Scientist: The target is a TfoX N-terminal domain-containing protein from Micromonosporaceae.

Target sequence: MPSRKVSTPQWEQLLAAVQDLHPEVTSGAMFGMPCAKAGGKAFMGSFDGGAVFKLDEPTRGQALSLAGSELFDPSGGRPMREWIVVGVHHQDRWITFAQAALDKVRPA

Starting minibinder: SKKLKKEYYIFPPPLKDGSFEIFGKYGDKINVAKIDFEKLWNMSEKEFLEFVKKNFPKKIVEIFEEVLEEEGFEEFKKHIEEQKREELQ

All structures and binding effects here are computed predictions, not experimental measurements.

What do K3E, F11W and Q83I do together? Binder F11 rests on target F31, Q83 grazes target F31 and M80, and K3 has no lasting contact.

Colleague: Predicted affinity is higher, so this mutant becomes the parent. The pose shifts, W11 reaches target M30, F31, M33, F72, P74 and M80, and I83 settles against F31 and M80. The larger ring probably fills this hydrophobic patch better, though its contribution isn't isolated.

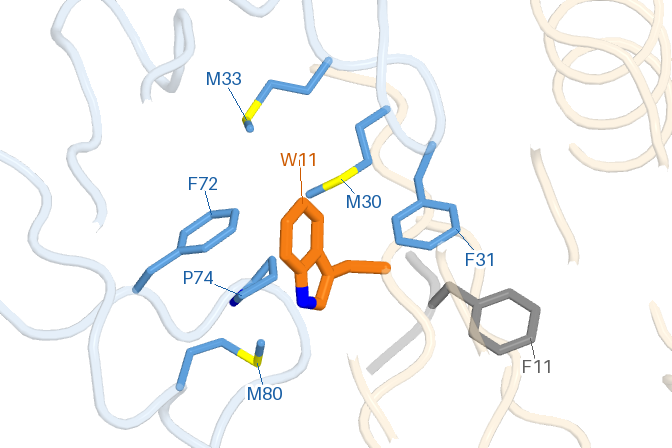
F11W, with the old side chain gray, the new one orange, and target M30, F31, M33, F72, P74 and M80 blue. These views use one predicted model apiece and draw its polar contacts as dashes; the description keeps to bonds found in a majority of the models.

Scientist: What about E62K, E71F and F76L? Binder E71 lies against target A29 and M30 and hydrogen-bonds to the backbone of F31 and G32. F76 touches target F31, while E62 skims target M1.

Colleague: Predicted binding is much weaker, and no reliable pose emerges. Phenylalanine cannot make glutamate's hydrogen bonds, which may matter, but any of the mutations could contribute.

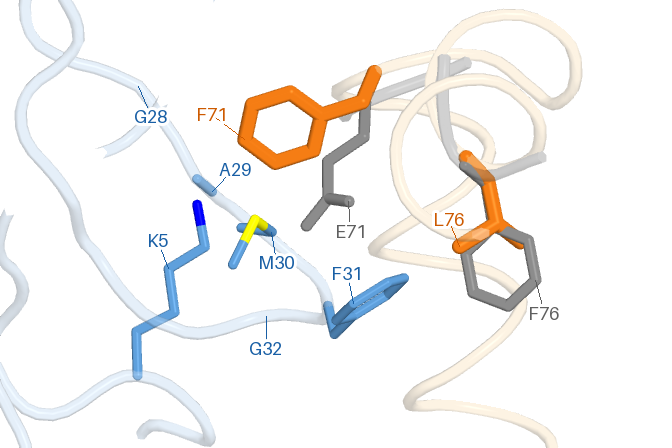
E71F and F76L overlaid on the parent's pose, near target A29, M30, F31 and G32.

Scientist: And P13Y alone? The proline sits in the binder's first strand, against target R78.

Colleague: It is predicted to bind far better and is carried forward. Y13 contacts both R78 and M80 of the target, while W11 gives up M80. A broad aromatic face likely suits those long, flexible side chains.

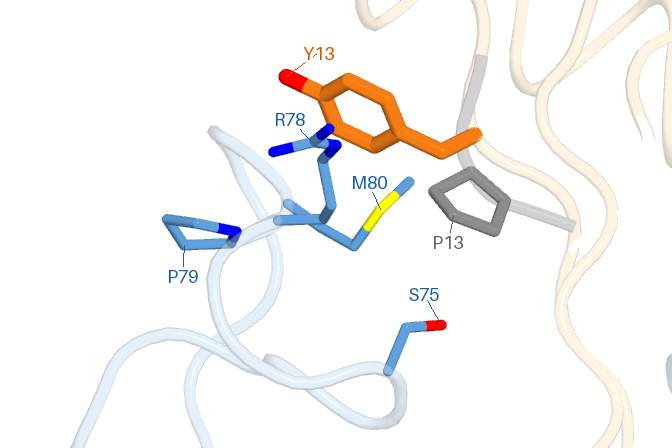
P13Y beside target S75, R78, P79 and M80.

Scientist: Suppose that tyrosine changes again, with Y13E plus K78A? Binder K78 only brushes target G40.

Colleague: The pair is computed to be strongly unfavorable. E13 forms a salt bridge with target R78 and a hydrogen bond to S75, but leaves M80, and A78 makes no stable contact. Charge pairing apparently cannot replace the aromatic packing, although K78A may share responsibility.

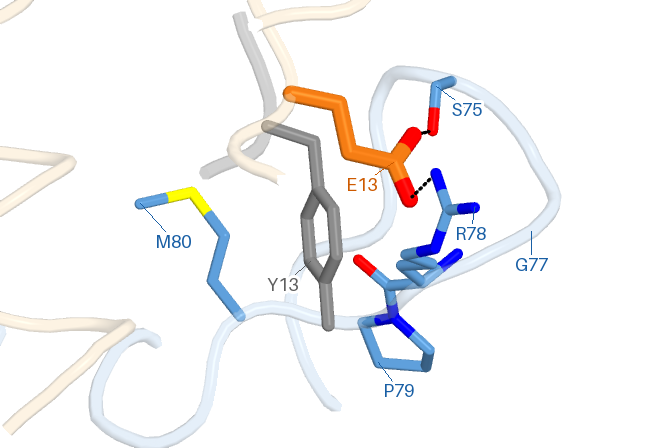
Y13E among target S75, G77, R78, P79 and M80.

Scientist: How do S19T and I80F fare? Binder S19 has no regular partner, and I80, in the fourth helix, touches target F31.

Colleague: They are predicted to improve binding, and both join the parent. F80 still meets F31, while T19 stays off the target. Binder E82 also gains a salt bridge to target K54 and a hydrogen bond to the A42 backbone. Packing between aromatic rings is a plausible cause, but neither mutation appears alone.

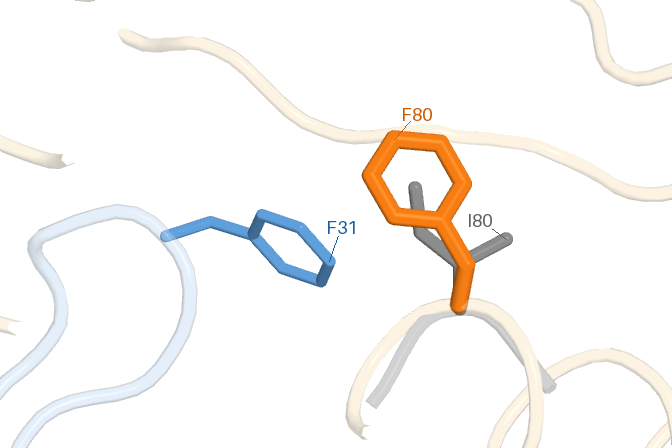
I80F next to target F31.

Scientist: What happens with F80D and E86D? Besides that ring contact, this involves binder E86, which pairs with target K54 and makes a backbone hydrogen bond to R81.

Colleague: Predicted affinity is much lower. The binder shifts, and neither aspartate holds a contact. A charge probably suits the surface of target F31 poorly, and the shorter acid at 86 may not reach K54.

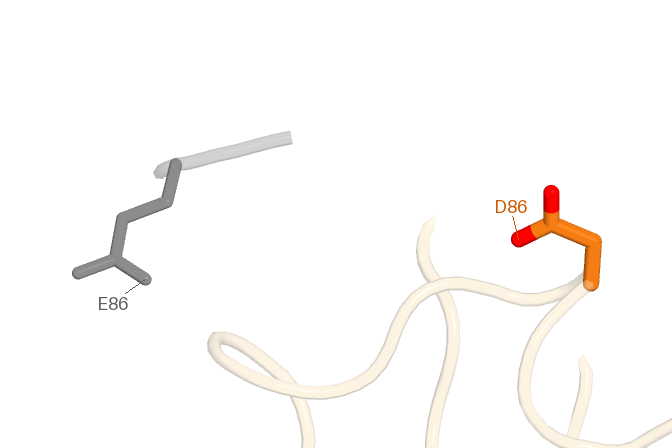
E86D, with the parent overlaid on the mutant's pose.

Scientist: Take W11L, H79E and E87A. Binder W11 occupies the hydrophobic patch. H79 touches target M30 and F31 and hydrogen-bonds to K37, while E87 lies along target M80 and R81, bonding to the latter's backbone.

Colleague: This mutant is predicted to bind far worse. L11 retains only target P74, and A87 disengages. E79 keeps its packing but exchanges the K37 bond for one to the F31 backbone. The smaller side chain at 11 likely leaves the patch underfilled, though the effects are mixed together.

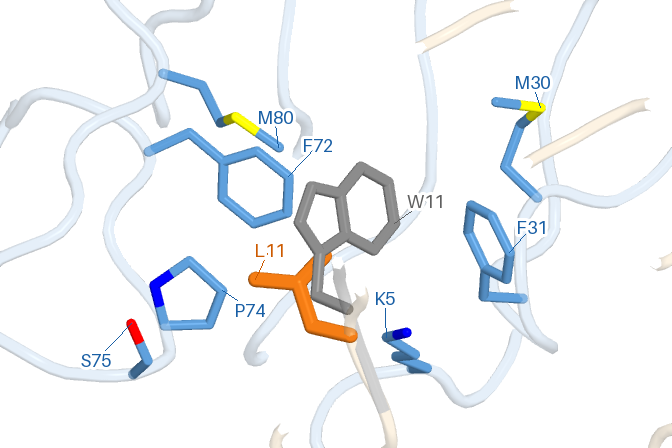
W11L with target M30, F31, F72, P74 and M80.

Scientist: What of F23M with E71R? Binder F23, in the second strand, leans on target S75 and R78, and E71 bonds to the target's F31 and G32 backbone.

Colleague: They are predicted to impair binding severely. The pose is too uncertain to assign contacts. Arginine cannot accept hydrogen bonds from backbone amides as glutamate can, which offers one possible explanation.

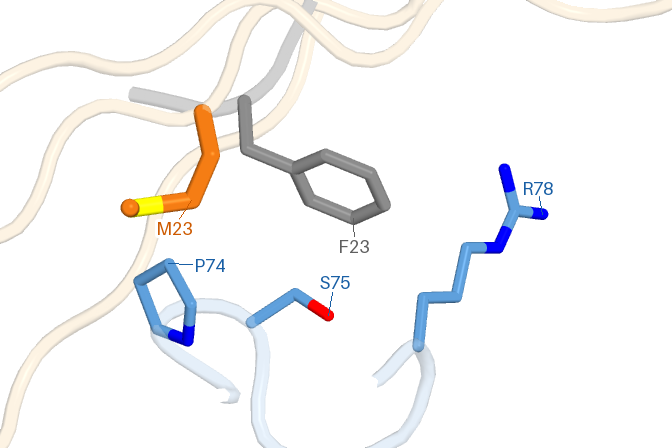
F23M near target P74, S75 and R78.

Scientist: And Y9D with E87D? Binder Y9 rests against target R4 and K5, and E87 against target M80 and R81.

Colleague: Predicted binding is weaker. D9 makes salt bridges with both basic residues, but D87 loses its partners, and binder E82 lets go of target A42 and K54. The new charge pairs seemingly fail to offset the losses along the helix.

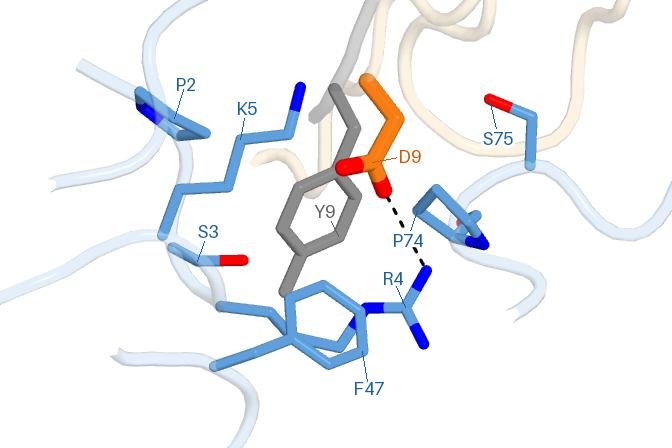
Y9D with target S3, R4, K5 and P74.

Scientist: How about P12I, F23Y and E87A? Binder P12 touches target F31, F23 meets S75 and R78, and E87 meets M80 and R81.

Colleague: The combination is computed to be highly unfavorable. I12 keeps target F31, but Y23 loses R78 and A87 has no steady partner. Shortening residue 87 again accompanies a decline, suggesting that its reach matters, although it never changes alone.

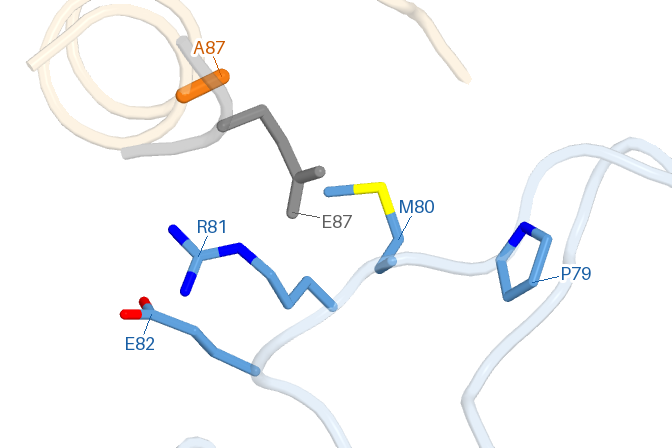
E87A beside target P79, M80, R81 and E82.

Scientist: What if W11L and H79E come with E87 intact? In the parent, both W11 and H79 touch target M30 and F31.

Colleague: Predicted affinity is again far lower, so the drop doesn't require E87A. L11 reaches only target P74 and M80, whereas E79 keeps its packing and even forms a salt bridge with target K37. That points toward the missing tryptophan without clearing H79E.

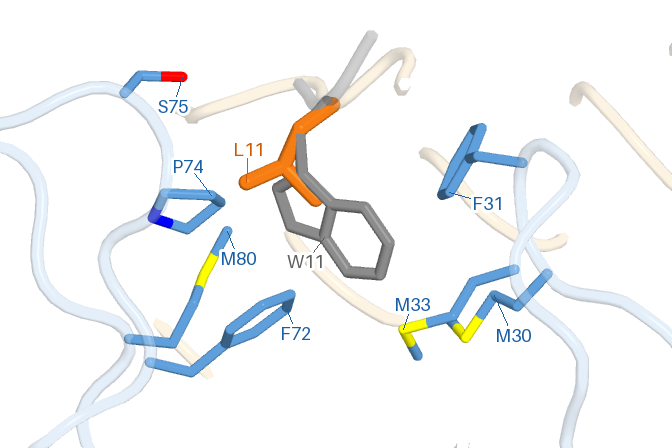
W11L amid target M30, F31, M33, F72, P74 and M80.

Scientist: What does binder E82D do by itself? The glutamate lies against target K41, bonds to the A42 backbone and pairs with K54.

Colleague: The mutant is predicted to bind worse. D82 forms a salt bridge with target K41 but loses A42 and K54. Since the charge is unchanged, side-chain length is the likely explanation.

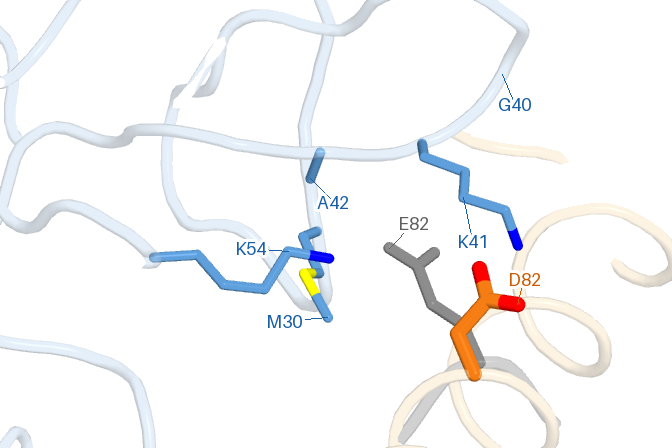
E82D near target G40, K41, A42 and K54.

Scientist: And K5R with E71L? Binder K5 grazes target S3, and E71 contacts the target stretch from A29 to G32.

Colleague: Binding is predicted to be much weaker. R5 gains a backbone hydrogen bond with target S3, but L71 merely skims A29. Leucine offers the target's backbone no polar partner, which probably outweighs that gain.

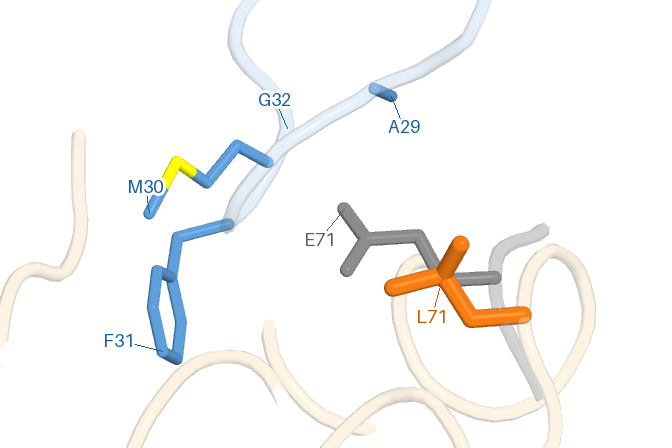
E71L facing target A29, M30, F31 and G32.

Scientist: What about I30L, in the binder's third strand? The isoleucine only brushes target S75.

Colleague: Predicted affinity is essentially unchanged, and the parent stays. Leucine touches S75 just as lightly, so this peripheral position seems to accept either shape.

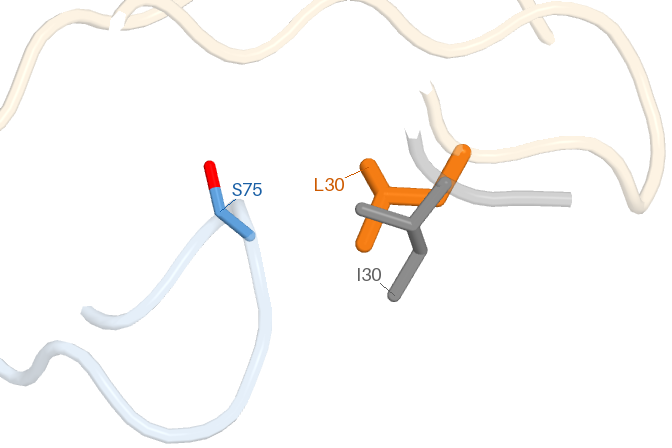
I30L beside target S75.

Scientist: How do I10F and E71D compare with the parent? Binder I10 makes a backbone hydrogen bond to target K5, and E71 bonds to target F31 and G32.

Colleague: They are predicted to impair binding. F10 bonds to target R4 instead and touches F31. D71 keeps the F31 bond but loses G32 and M30. The decline is milder than in the other mutants at 71, perhaps because a shorter acid does part of the job, though their accompanying mutations differ.

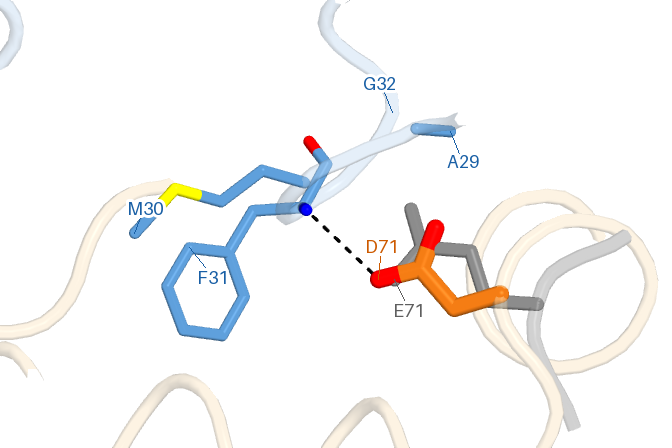
E71D with target A29, M30, F31 and G32.

Scientist: And Q89M, at the binder's C-terminus, where glutamine grazes target R81?

Colleague: Predicted binding is about the same, so the mutation isn't kept. Methionine also makes only glancing contact with R81, presumably too little to matter.

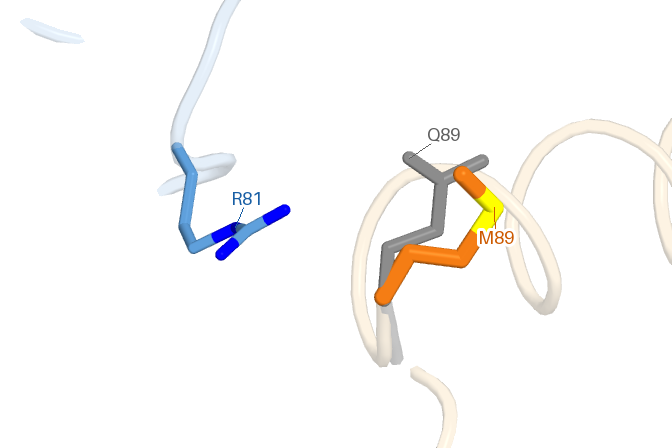
Q89M near target R81.

Scientist: Which design is best overall?

Colleague: The parent carrying K3E, F11W, P13Y, S19T, I80F and Q83I. It is predicted to bind far better than the starting design, with a confidently modelled interface.

Its sequence: SKELKKEYYIWPYPLKDGTFEIFGKYGDKINVAKIDFEKLWNMSEKEFLEFVKKNFPKKIVEIFEEVLEEEGFEEFKKHFEEIKREELQ

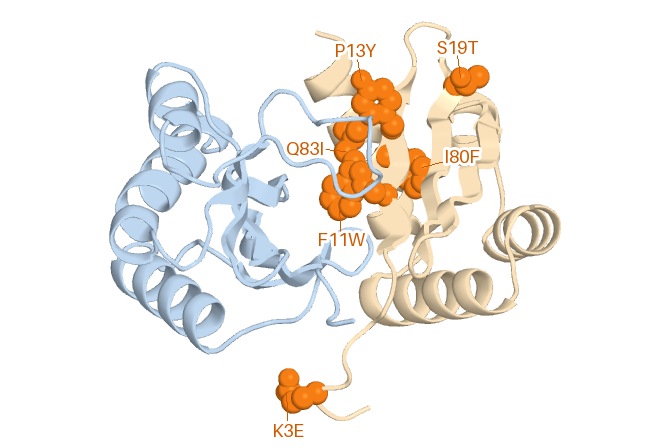
The final complex, with the target pale blue, the binder pale orange and the mutated side chains as orange spheres.

Scientist: What does this target want from a binder?

Colleague: The predictions favor generous hydrophobic packing around target F31: tryptophan at binder position 11, supported by F76, H79, F80 and I83. They also favor tyrosine at 13 against target R78 and M80, the one gain traced to a single mutation.

Around that core, they favor glutamates with enough reach: binder E71 to the target's F31 and G32 backbone, E82 to A42 and K54, E86 to K54, and E87 to R81. Among these, only position 82 is changed alone. The predictions argue against shortening those acids, removing the carboxylate at 71, shrinking W11, or trading aromatic packing for a charge, even when it creates a salt bridge.